# A minibinder for a Pontibacter peptidyl-prolyl isomerase

The binder covered a hydrophobic hollow on a peptidyl-prolyl cis-trans isomerase from Pontibacter, along with the polar and charged loops around its rim. The starting design was a helical minibinder of 66 residues.

Target sequence: MQETASGIHYFVLTPGTGAQVKTGDFVEVHYLGKFVDKPTFDASTKFDSSYDRGAPLSFVVGASQVIDGWDEVLPLMTVGEEARFYIPSGLAYGPCPRQGAIPPNTVLSFDIKVLSAK

Starting binder: GKSIAEQIEEFLEENGYDIDALAEYIADMWEKSEWPQKGKIRTSLFRILEEMGNEEAIEMMEEVVQ

Every structure and every gain, loss or tie described here was computed, not measured. Each round applied one or more swaps to the best design so far, called the baseline.

## Round 1: R42D

Binder Arg42, in helix 3, lay against target Tyr93 and Gln99. Under R42D, predicted affinity fell sharply. The variant had no reliable docked position. Aspartate was probably too short to reach this rim, and the reversed charge may have added to the cost.

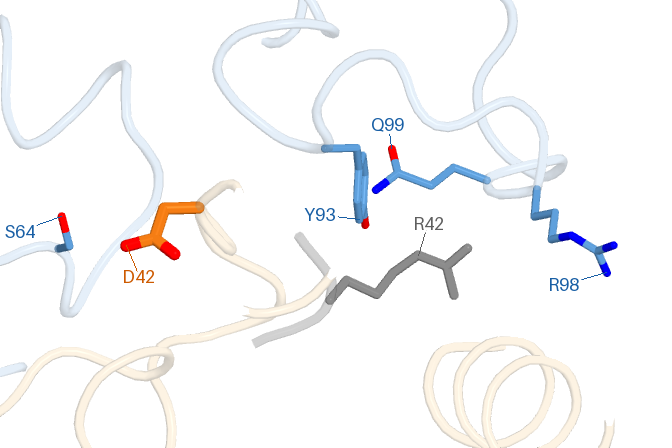
R42D laid onto the earlier design's pose near target Tyr93, Arg98 and Gln99, with the old side chain gray, the new one orange and target residues blue. In every panel, a dashed line is a polar contact in that particular model; a bond that most other predictions lack is treated as absent in the text.

## Round 2: E34G

Binder Glu34, in the loop before helix 3, touched target Leu57 and formed a salt bridge with Arg53, but also sat near the negative Asp48. The E34G variant showed a large predicted increase in affinity and became the baseline.

Gly34 only grazed target Tyr31, Asp48, Arg53 and Leu57, and binder Glu55 lost its salt bridge to target Arg98. Relief of crowding and charge repulsion, or a more pliable backbone, may have outweighed the lost ion pairs.

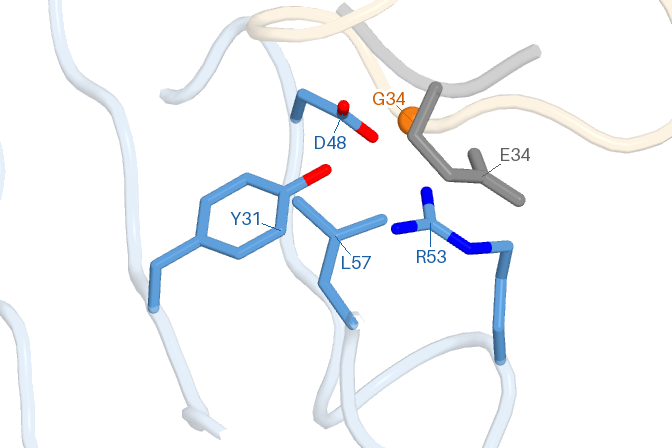
E34G beside target Tyr31, Asp48, Arg53 and Leu57.

## Round 3: E9R and M60R

Neither binder Glu9, in helix 1, nor Met60, in helix 4, had a lasting contact with the target. The predicted binding outlook for E9R with M60R was positive, and both were carried forward. The arginines made no lasting contact either, so the interface did not explain the gain, and neither swap could be credited alone.

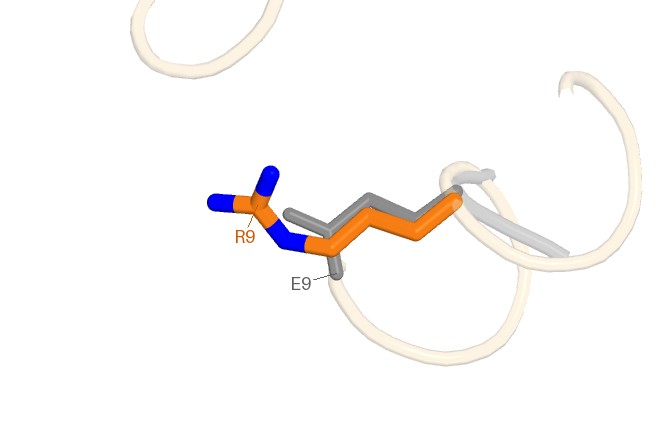
E9R, with no target residue near enough to draw.

## Round 4: G39A and K40E

In binder helix 3, Gly39 brushed target Ile67 and Tyr93. Lys40 ran along target Ser64, Gln65 and Val66 and formed a salt bridge with Asp68. With G39A and K40E, modelled binding deteriorated, and the pair was dropped.

Ala39 rested on target Tyr93. Glu40 kept the loop contacts but brought a negative charge close to Asp68. That repulsion was the likelier cause, though this round could not separate the swaps.

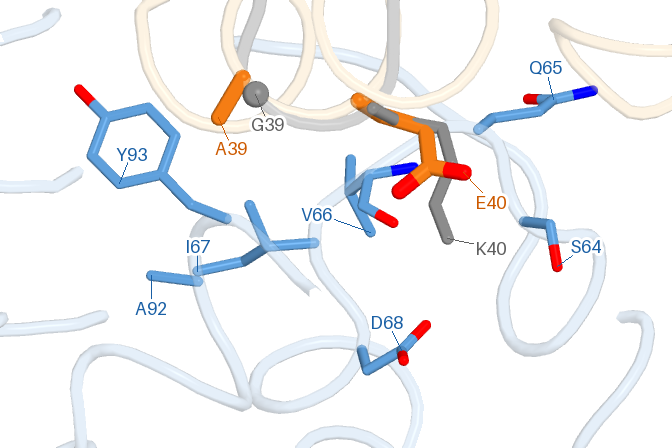
G39A and K40E near target Ser64, Val66, Ile67, Asp68 and Tyr93.

## Round 5: S3D and I4F

Binder Ser3 touched target Ser64. Ile4, at the start of helix 1, shared a backbone hydrogen bond with Ser64 and leaned on Gln65. The affinity predicted for S3D with I4F trailed the baseline's by a wide margin. The binder no longer settled into a dependable pose. Either the new charge or the bulky ring could have disturbed its fit against this loop.

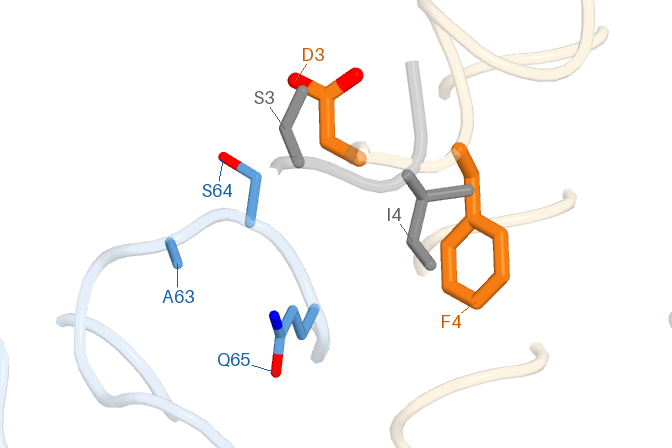
S3D and I4F by target Ala63, Ser64 and Gln65.

## Round 6: I4Q

This swap changed only binder Ile4, the partner of target Ser64 and Gln65. Under I4Q, computed affinity moved downward. Gln4 kept both contacts and added a hydrogen bond to the backbone of Gln65, so the contacts did not account for the loss. Isoleucine's compact, nonpolar shape may simply have fitted better.

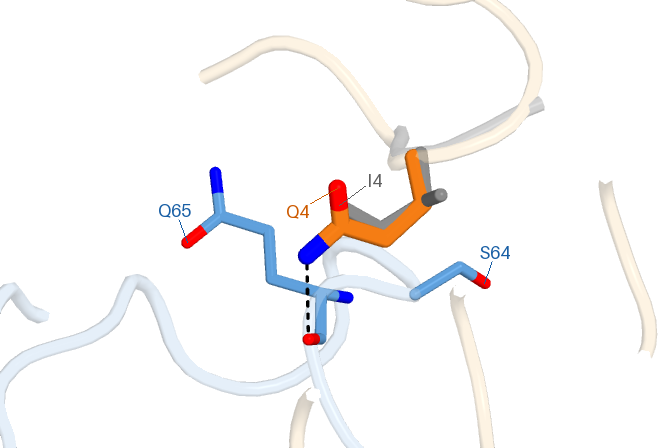
I4Q next to target Ser64 and Gln65.

## Round 7: P36A

Binder Pro36, in helix 3, nestled among target Tyr31, Leu57, Val66 and Trp70 and made a backbone hydrogen bond with Ile67. Predicted affinity for the P36A variant was greatly decreased.

Ala36 retained the hydrogen bond, Val66 and Trp70, but lost Tyr31 and Leu57. The proline ring probably both filled the hollow and stiffened the backbone. This enzyme family acts on proline-containing peptides.

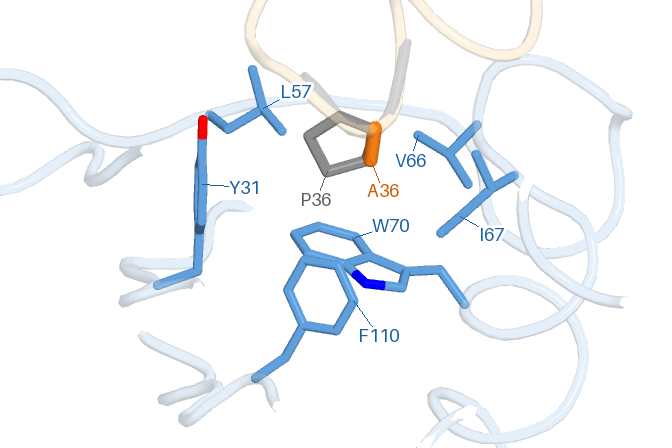
P36A among target Tyr31, Leu57, Val66, Ile67 and Trp70.

## Round 8: G39A

Binder Gly39, with its faint contacts to target Ile67 and Tyr93, was now swapped alone. The computed outlook for G39A was favorable, and it joined the baseline.

Ala39 only skimmed target Ile67 and Ala92, but binder Arg42 gained contact with target Gly100, and binder Thr43 with target Cys96. Alanine favors helices more than glycine does and may have steadied helix 3. The result also pointed to K40E as the liability in round 4.

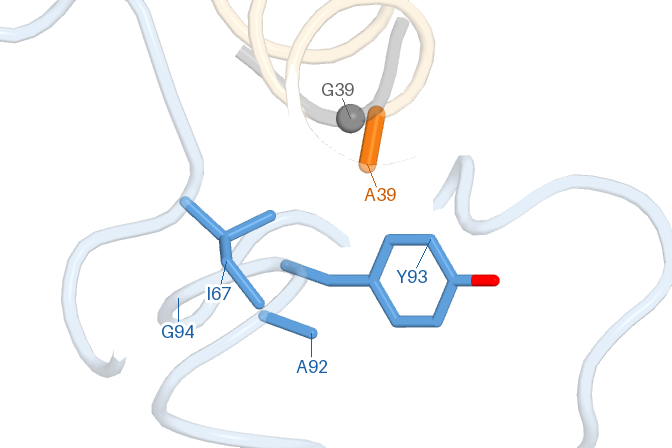
G39A near target Ile67, Ala92 and Tyr93.

## Round 9: R42N

Binder Arg42 now hydrogen-bonded to the backbone of target Arg98 and lay along Gln99 and Gly100. With R42N, predicted binding weakened severely. Asn42 preserved the hydrogen bond but lost the other contacts, and binder Thr43 came off target Tyr93. Like aspartate, asparagine appeared too short to cover the loop.

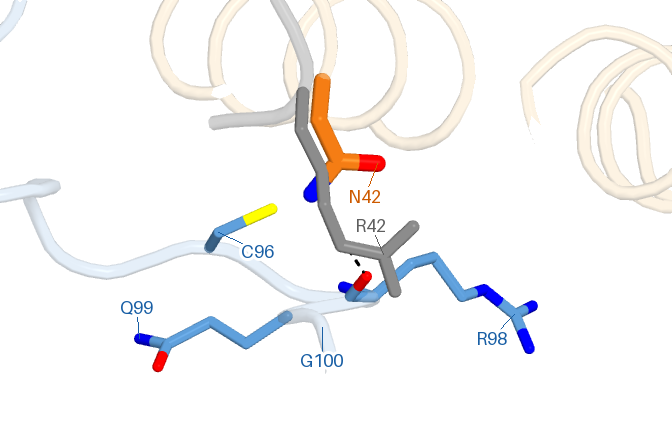
R42N beside target Arg98, Gln99 and Gly100.

## Round 10: Q37N

Binder Gln37, in helix 3, rested on target Leu57 and hydrogen-bonded to the backbone of Ser58. The expected affinity with Q37N fell far short of the baseline's. No trustworthy pose emerged. Shortening the side chain by one methylene may have put the target strand beyond the amide's reach.

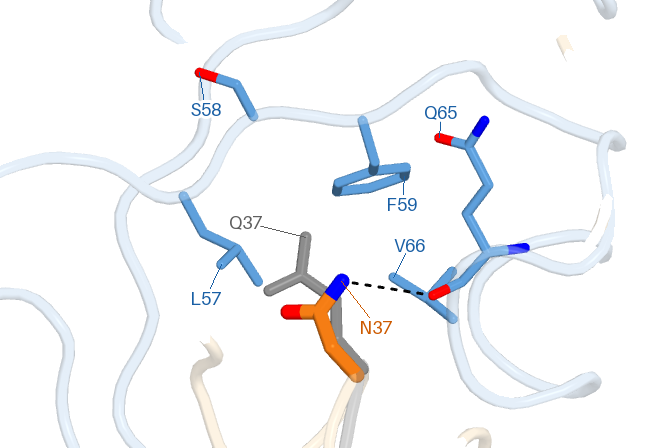
Q37N near target Leu57, Ser58 and Phe59.

## Round 11: Q37Y

Binder Gln37, still paired with target Leu57 and Ser58, was next replaced by an aromatic residue. Under Q37Y, predicted affinity dropped steeply.

Tyr37 kept both interactions and added target Phe59, Gln65 and Val66, while binder Thr43 lost target Cys96. The ring may have nudged helix 3 out of place. Together with Q37N, this suggested a site closely matched to glutamine's size.

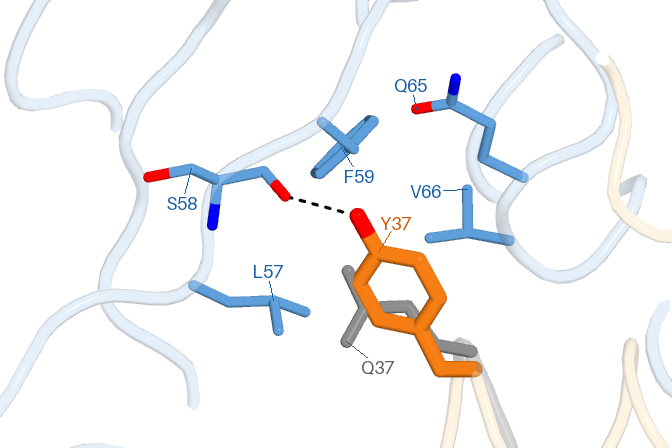
Q37Y among target Leu57, Ser58, Phe59, Gln65 and Val66.

## Round 12: G34A

Binder Gly34 lay at the very edge of contact with target Tyr31, Asp48, Arg53 and Leu57. The G34A variant had much lower modelled affinity than the baseline.

Ala34 pressed on target Leu57, and binder Ala39 met target Tyr93. However, binder Trp35 lost its backbone hydrogen bond to target Tyr31, and binder Gln37 let go of Leu57 and Ser58. Even a methyl group seemed to displace the neighbors, suggesting that glycine had helped in round 2 through more than charge removal.

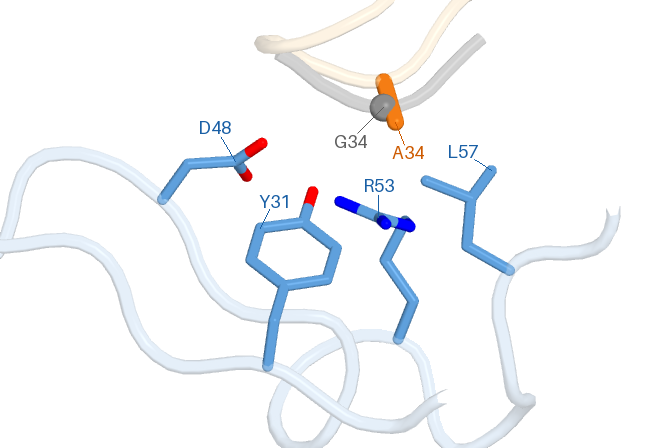
G34A beside target Tyr31, Asp48, Arg53 and Leu57.

## Round 13: I58R

Binder Ile58, in helix 4, lay against target Arg98. The predicted outlook for I58R was about neutral, and the baseline stayed.

Arg58 found no stable partner. Binder Arg42 lost its hold on target Arg98 and Gly100, and binder Thr43 lost target Cys96. Why these losses cost so little was unclear.

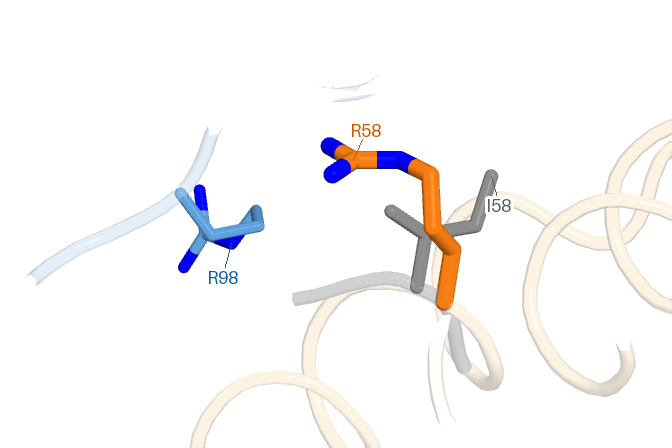
I58R near target Arg98.

## Round 14: W35F and K40E

Binder Trp35 sat among target Phe47, Asp48, Ile67, Ala92, Ile102, Leu108 and Phe110, with backbone hydrogen bonds to Tyr31 and Asp48. Binder Lys40 still paired with target Asp68. With W35F and K40E, computed binding deteriorated greatly.

Phe35 kept the hydrogen bonds and most of the packing, gaining target Tyr93 but losing Ile67 and Ala92. Glu40 again faced Asp68, and binder Thr43 lost target Tyr93 and Cys96. Repulsion probably contributed, and the smaller ring may have underfilled the pocket, but W35F was not tested alone.

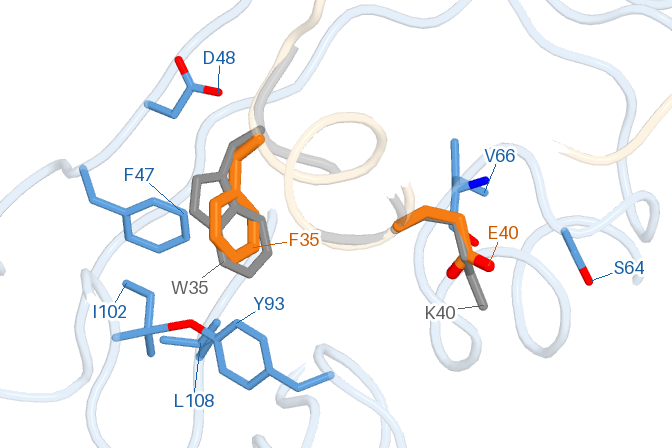
W35F and K40E near target Phe47, Asp48, Ser64, Val66, Tyr93 and Leu108.

## Round 15: R42Q

Binder Arg42 again started out against target Arg98, Gln99 and Gly100. The affinity predicted for R42Q trailed that of the baseline. Gln42 left that loop and only brushed target Tyr93, which binder Ala39 now contacted. The loss was milder than with aspartate or asparagine, consistent with a preference for length, perhaps helped by positive charge.

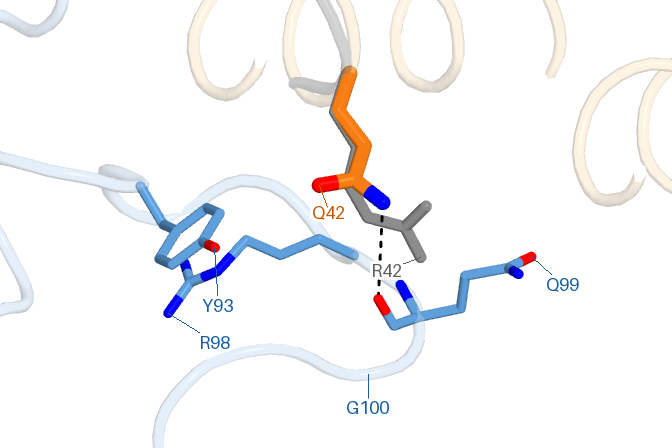
R42Q beside target Tyr93, Arg98, Gln99 and Gly100.

## Round 16: G1M

Gly1, at the binder's N-terminus, lightly touched target Ala63 and Gln65. Under G1M, expected affinity declined, and the swap was dropped. Met1 reached target Val60 instead, a new contact that offered no clear explanation for the loss.

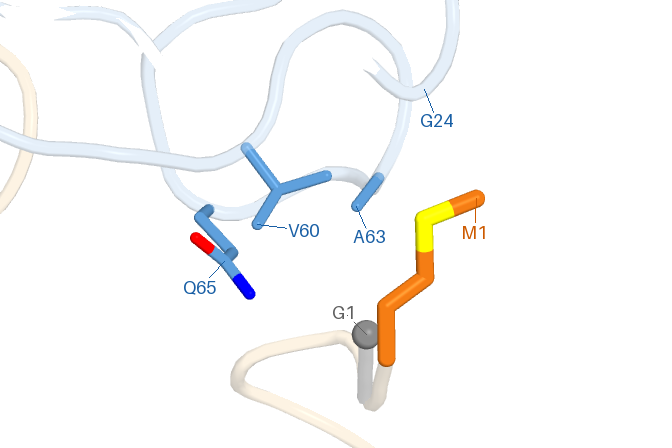
G1M near target Val60, Ala63 and Gln65.

## The resulting design: E9R, E34G, G39A and M60R

The best design was the baseline set in round 8. Its interface was modelled with confidence, and its predicted binding was far better than the starting design's.

Final binder: GKSIAEQIREFLEENGYDIDALAEYIADMWEKSGWPQKAKIRTSLFRILEEMGNEEAIERMEEVVQ

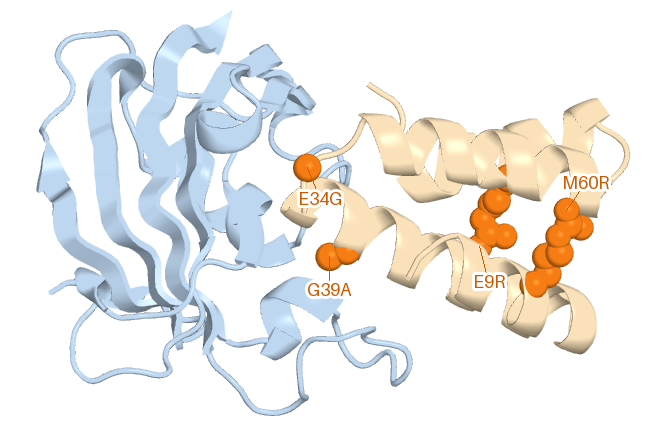
The final complex, with the target pale blue, the binder pale orange and the side chains that differ from the start as orange spheres.

## What the target wanted from a binder

The predictions favored an interface centered on binder helix 3. Trp35 filled the pocket around target Phe47 and Phe110, while position 36 needed proline's ring against target Tyr31 and Leu57. Around this core, they favored glycine at 34 for room, a mid-length glutamine at 37 to reach the backbone of target Ser58, and a helix-forming alanine at 39.

On the rim, they favored a positive Lys40 opposite target Asp68, a long Arg42 along the target's Arg98 loop, and a compact, nonpolar Ile4 against target Gln65. Binder Phe46, Glu50, Ile58 and Glu62 surrounded target Arg98, although position 58 tolerated arginine.

The predictions argued against even a small side chain at 34, resizing Gln37, shortening Arg42, placing an acid near target Asp68, and adding bulk at the binder's N-terminus. Extra contacts were no guarantee of a predicted gain, as I4Q and Q37Y showed.